# Mutating a nanobody against a NIPSNAP domain protein

The target is a NIPSNAP domain-containing protein from Alphaproteobacteria: MIIDHRTYYTKAARTGDFLSLWERMALPYQMKYLEDFIGMFTCDVGDLSQIVHLWRYENQGERERRRTEMYQDPGWLQYIEELKASELLVKMENKILKPVSFSPMQ

The starting nanobody, numbered sequentially along its chain: QVQLQESGGGLVQPGGSLRLSCAASGDVSSIFMMGWYRQSPGKQRELVATISISGSTNHVYSVKGRFTISRENAKNAWYLQMNSLKPEDTGVYYCHAYRARRPGSWGQGTQVTVSS

Structure prediction before any mutation:
Amino acid sequence: MIIDHRTYYTKAARTGDFLSLWERMALPYQMKYLEDFIGMFTCDVGDLSQIVHLWRYENQGERERRRTEMYQDPGWLQYIEELKASELLVKMENKILKPVSFSPMQ
Amino acid sequence: QVQLQESGGGLVQPGGSLRLSCAASGDVSSIFMMGWYRQSPGKQRELVATISISGSTNHVYSVKGRFTISRENAKNAWYLQMNSLKPEDTGVYYCHAYRARRPGSWGQGTQVTVSS
């Protein structure tokens, strides 16, 4: 099992606008193709521009297969066009995490 | 568990309208998004529309402007209003309940046939 820990950074005071866009246009396709959504979080202390979301996969091969299928869906492509036009994001990064032996999530 | 039951399918002429209903029972508080899918003969199920718990909707391009997803919280019911139906809309329509970190639930499907 692996976790894709994704961190998005918005322009100042624009996290709400990004969350609204993502919920409307991205979430349906991420749920269609990726399925195992752990959660999405904002940062309350520290860098307030951060939005974190976590996805679980069986392995890296499944992650790549599912994301490749999603990238080809016209609905996902429509989201990407609106995301680019919005200019809401300034940075995106991820970490691929593996559980340690005593982690409750395995 | 969540159980879903669709209704409202049928035979309709091109240009006609149908309203599909999806009733949910069981652990309905675990649902954070509902979707309608359809399956045409020989094809995979495809997404048609979604509505989130906040009421945000998404409709795929081929049905935008013709179909409208909605919900009635007091009845734990979701609807798909289908107007200006075309022969390519023919298929079995399924409602799907999205549940975080749990398998989603599918209804049994309702047949929609648009005669050419």

All structures and binding changes here are computer predictions, not measurements.

1. Is the variant with F to Y at position 32 and R to F at position 101 a weaker or stronger partner for the target? Much weaker, the prediction says. In the starting design, F32 in CDR1 rests against the target's L27 and M31, while R101 in CDR3 forms a salt bridge with the target's D36, touches I38 and sits near the like-charged R56. The variant has no reliable bound structure. Adding a hydroxyl beside greasy residues could be costly, as could removing the salt bridge, and this pair cannot separate the two.

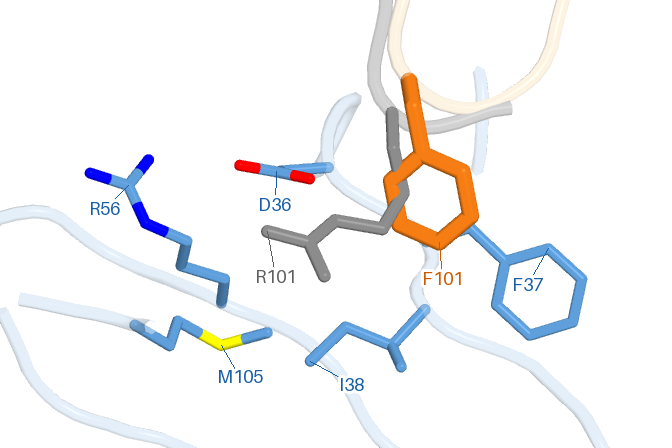
R to F at position 101 near the target's D36, I38 and R56, with the old side chain gray, the new one orange and target residues blue. Dashes in these pictures mark polar contacts in a single prediction; the text goes by what most predictions agree on, which may be fewer bonds.

2. How does the variant with S to G at position 52 and Y to D at position 98 stack up against the running best? Far behind it in predicted binding. S52 in CDR2 hydrogen-bonds to the target's E23, and Y98 in CDR3 lies against the target's M31. Glycine has no hydroxyl to offer, and aspartate puts a short, charged group where a ring meets methionine. Either may explain why the model cannot settle on a complex.

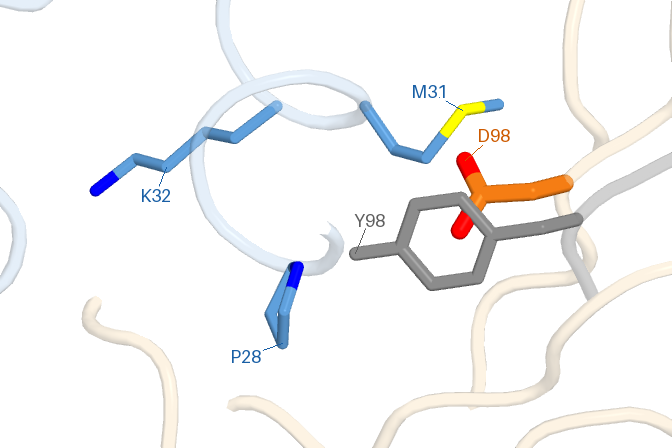
Y to D at position 98, with the target's P28, M31 and K32.

3. Is F to K at position 32 likely to hurt the interaction? Yes, it likely hurts it badly. The phenyl ring's contacts with the target's L27 and M31 give way to an uncertain placement of the whole binder. This mutation comes alone, so the loss belongs to position 32. The probable reason is that lysine's charge finds no partner among those nonpolar side chains.

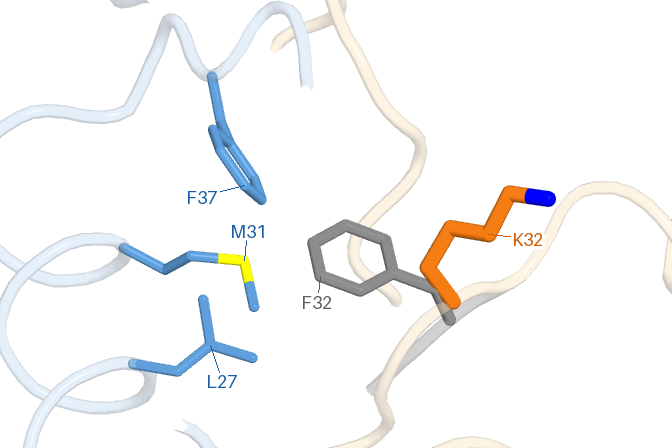
F to K at position 32, with the target's L27, M31 and F37.

4. Is complex formation favored or disfavored by F to P at position 32? Disfavored, according to the model, though less severely than with lysine. Again no dependable complex emerges. Proline is uncharged, but its small ring probably cannot reach the target's L27 and M31 as phenylalanine does, and it may also bend CDR1 out of shape.

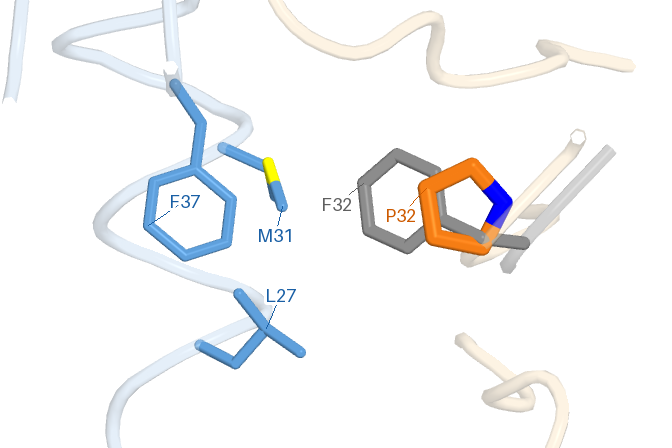
P in place of F at position 32, beside the target's L27, M31 and F37.

5. Is predicted binding better after Y to I at position 98, or not? Not. It's far worse, and the binder has no convincing position on the target. Isoleucine is hydrophobic, so greasiness alone does not replace tyrosine against the target's M31. Methionine often packs well on the flat face of an aromatic ring, which a shorter, branched side chain may be unable to imitate.

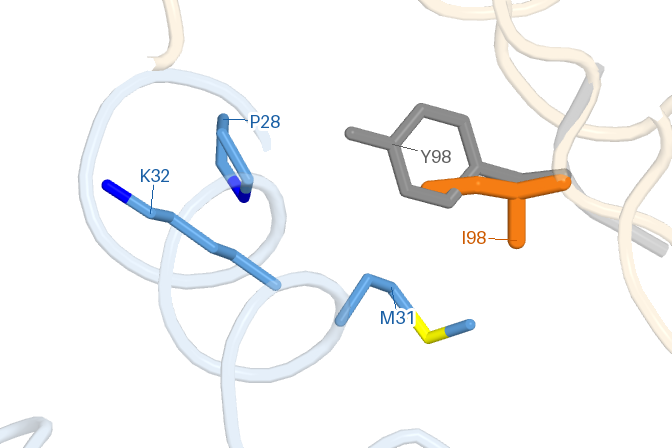
Y to I at position 98, overlaid on the earlier design's pose, with the target's P28, M31 and K32.

6. What do S to T at position 52 and S to A at position 56 do to binding? They enhance it in the prediction, and this variant becomes the running best. Both CDR2 residues face the target's E23. T52 keeps serine's hydrogen bond and packing, and A56 touches the glutamate just as S56 does. The contacts are therefore much the same and do not explain the gain. Threonine's extra methyl may steady the loop, or alanine may shed an unneeded hydroxyl, but neither mutation is tested alone.

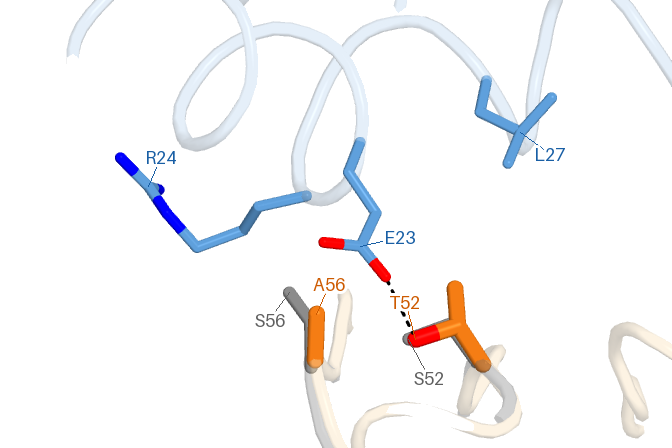
S to T at position 52 and S to A at position 56, with the target's E23, R24 and L27.

7. Is the variant with F to Q at position 32 and Y to R at position 98 a weaker or stronger partner? Far weaker, it appears from the model, which finds no trustworthy way to dock it. In the running best, F32 touches the target's L27, M31 and F37, and Y98 also leans on M31. Both rings around that methionine become polar side chains, one of them charged. That plausibly spoils the hydrophobic patch, though the share of each mutation is unknown.

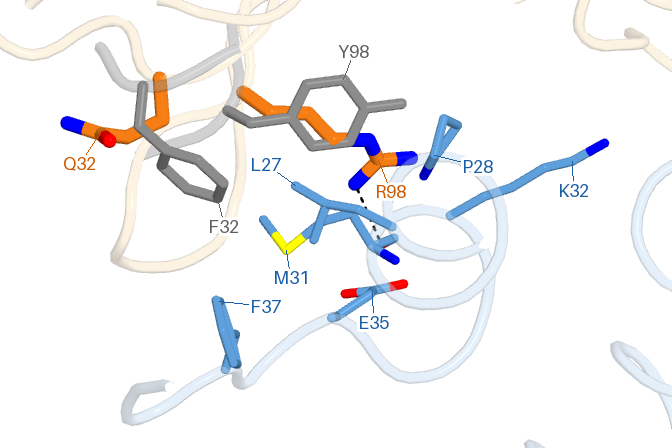
F to Q at position 32 and Y to R at position 98, with target residues including L27, P28, M31 and F37.

8. How does the variant with T to L at position 50 compare with the running best? Its computed binding falls far behind. T50 in CDR2 sits against the target's P28, a helix residue that the binder's M33 also touches in the starting design. With leucine, the binding arrangement becomes uncertain. A bigger hydrophobe might seem a natural match for proline, but the result suggests there is little spare room here.

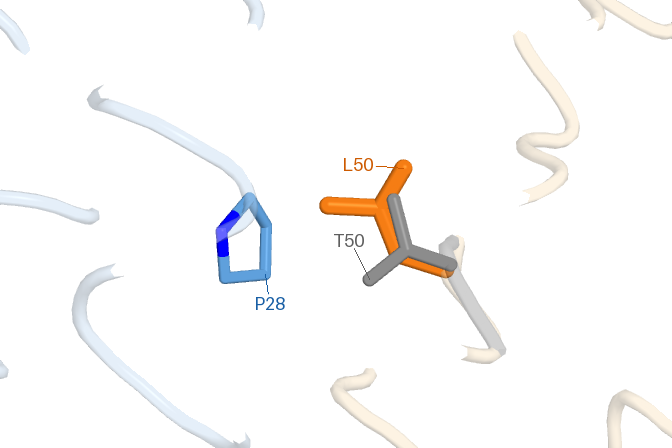
T to L at position 50, with the target's P28.

9. Is F to L at position 32 likely to hurt the interaction? Yes, it likely does. The complex still forms in the model, but where phenylalanine meets the target's L27, M31 and F37, leucine only grazes F37. Elsewhere, the binder's N58 loses its hydrogen bond to the backbone of the target's R24. Leucine has suitable chemistry, yet its shape apparently leaves it out of touch with M31 and L27.

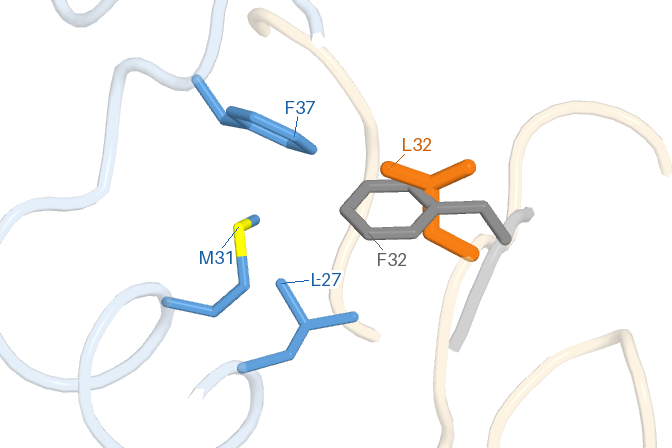
F to L at position 32, with the target's L27, M31 and F37.

10. Is complex formation favored or disfavored by A to W at position 100? Favored, the model predicts, so W100 is carried forward. Alanine at this CDR3 position has no consistent contact with the target, whereas tryptophan hydrogen-bonds to the backbone of the target's F37 and I38, where a loop runs into a strand. The binder's R101 also recovers the salt bridge to D36 seen in the starting design, while framework residue L47 loses touch with the target's K32. Turning an idle position into an anchor for CDR3 seems to outweigh that loss.

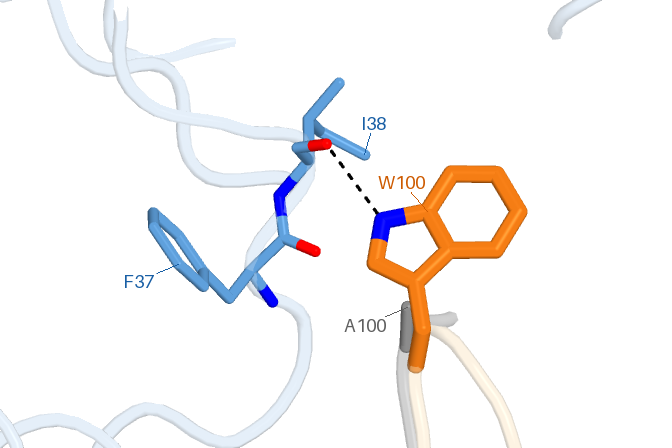
A to W at position 100, with the target's F37 and I38.

11. Is binding better after S to M at position 54 and Y to D at position 98, or not? Not. It's predicted to be much worse, with no well-defined complex. Methionine cannot supply the hydrogen bond that S54 in CDR2 makes to the target's E23, and aspartate again replaces the ring against the target's M31. Both variants carrying D98 fare very poorly, which casts suspicion on it, but each also removes a hydrogen bond to E23.

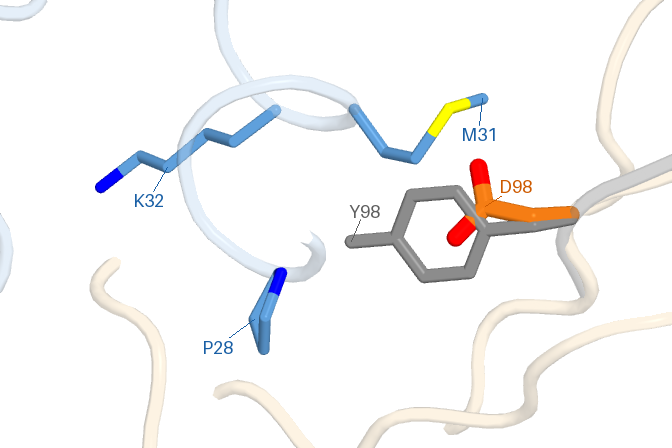
Y to D at position 98, placed on the earlier design's pose, with the target's P28, M31 and K32.

12. What do Y to E at position 98 and R to M at position 101 do to binding? They impair it in the model, although the binder stays docked. E98 still reaches the target's M31, presumably helped by being longer than aspartate. M101 touches the target's D36, I38 and R56, which removes the like-charge pairing with R56 but also the salt bridge to D36. Next door, W100 loses its hydrogen bond to the target's F37 backbone. The lost ring and the weakened CDR3 anchor could both contribute.

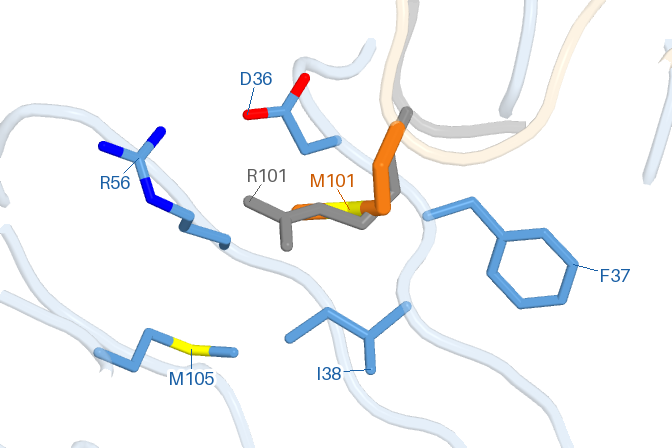
R to M at position 101, with target residues including D36, I38 and R56.

13. Is the variant with Y to F at position 98 a weaker or stronger partner? Stronger, it appears from the prediction, and it takes over as the running best. Phenylalanine lies against the target's M31 as tyrosine does. The binder's L47 picks up a contact with the target's P28, and N58 gives up its hydrogen bond to the R24 backbone. Tyrosine's hydroxyl makes no evident bond to the target, so removing it may spare the cost of partly burying a polar group while preserving the ring.

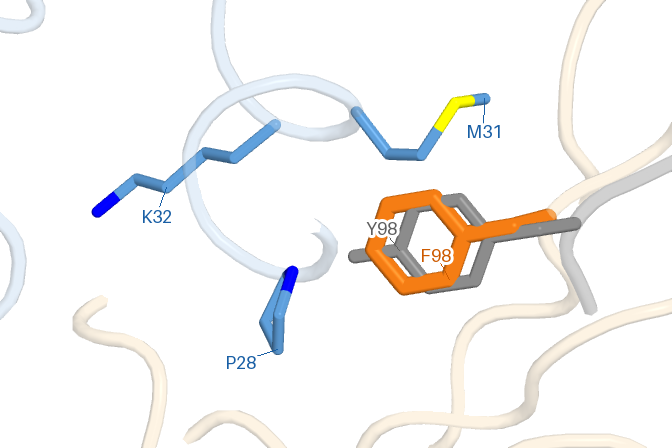
Y to F at position 98, with the target's P28, M31 and K32.

14. How does the variant with F to I at position 32 and S to R at position 54 stack up against the running best? Ahead of it in predicted binding, and both mutations are kept. I32 holds on to the target's M31 but no longer reaches L27. R54 replaces serine's hydrogen bond to the target's E23 with a salt bridge and also packs against that glutamate. The charge pair is an attractive explanation, but isoleucine could be helping or merely tolerated. Unlike leucine, it preserves the M31 contact.

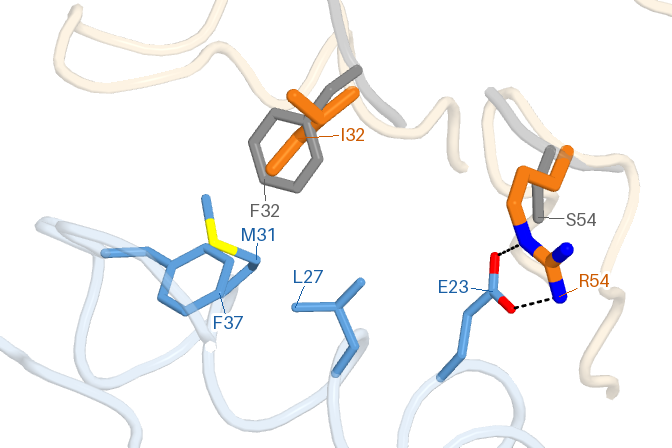
F to I at position 32 and S to R at position 54, with the target's E23, L27, M31 and F37.

15. Is F to W at position 98 likely to hurt the interaction? Yes, the model expects it to. Tryptophan still meets the target's M31, but the binder's M33 loses contact with the target's L27, suggesting that the larger ring nudges the two surfaces out of their fit. The hydrogen bond from N58 to the target's R24 backbone returns, so that bond is a poor guide to which design does better.

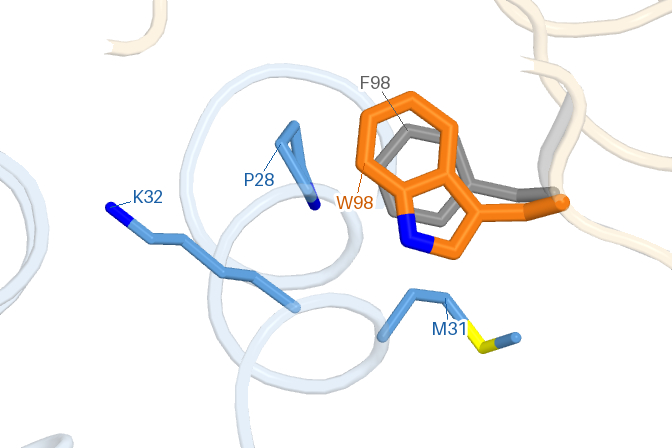
F to W at position 98, with the target's P28, M31 and K32.

16. Is complex formation favored or disfavored by R to S at position 54 and W to P at position 100? Disfavored in the prediction, so R54 and W100 stay. Serine returns to a hydrogen bond with the target's E23 in place of the salt bridge. Proline, which has no hydrogen bond donor, loses tryptophan's bonds to the F37 and I38 backbone and only brushes the target's M31, E35 and F37. The binder's R101 also slips off I38. Both sites appear to lose grip, and the cost cannot be divided between them.

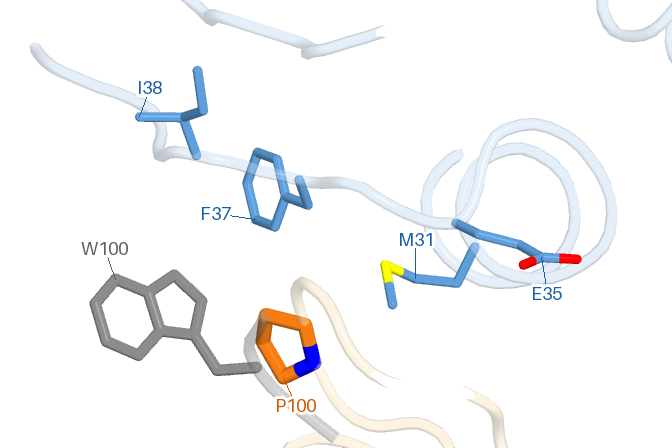
W to P at position 100, with the target's M31, E35, F37 and I38.

The best design overall is variant 14, which carries I32, T52, R54, A56, F98 and W100. It has a confidently modelled interface and is predicted to bind far better than the starting nanobody.

Its sequence is: QVQLQESGGGLVQPGGSLRLSCAASGDVSSIIMMGWYRQSPGKQRELVATITIRGATNHVYSVKGRFTISRENAKNAWYLQMNSLKPEDTGVYYCHAFRWRRPGSWGQGTQVTVSS

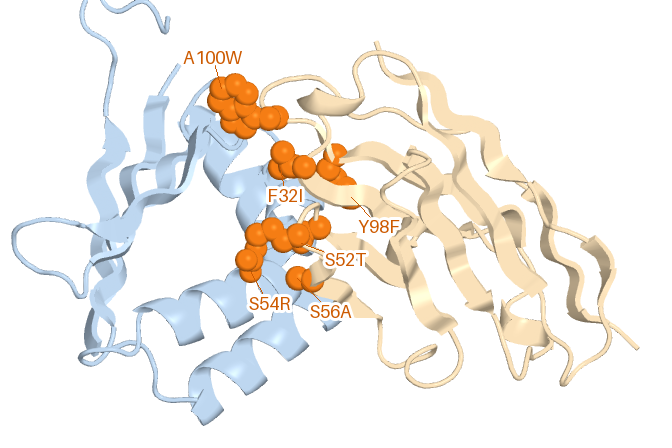
The final complex, with the target pale blue, the binder pale orange and the side chains that differ from the start as orange spheres.

The predictions favor a close, nonpolar fit around the target's helical L27, P28 and M31, supplied by the binder's I32, M33, T50 and F98, with L47 alongside on the target's Y29 and K32. Position 32 does best with a hydrophobe that reaches M31, either phenylalanine or, alongside R54, isoleucine. Position 98 prefers phenylalanine to tyrosine, tryptophan or isoleucine, and position 50 prefers the compact threonine to leucine.

Around that patch, the predictions favor two polar anchors. The target's E23 is best met by a hydroxyl at binder position 52 and arginine at 54, with a small residue at 56. In CDR3, tryptophan at 100 bonds to the backbone of the target's F37 and I38, and arginine at 101 pairs with D36 despite the target's nearby R56, although position 101 is never changed alone. The changes to avoid, going by these models, are charged or strongly polar side chains at 32 and 98, leucine or proline at 32, extra bulk at 50 or 98, and any that strip the bonding groups from either anchor.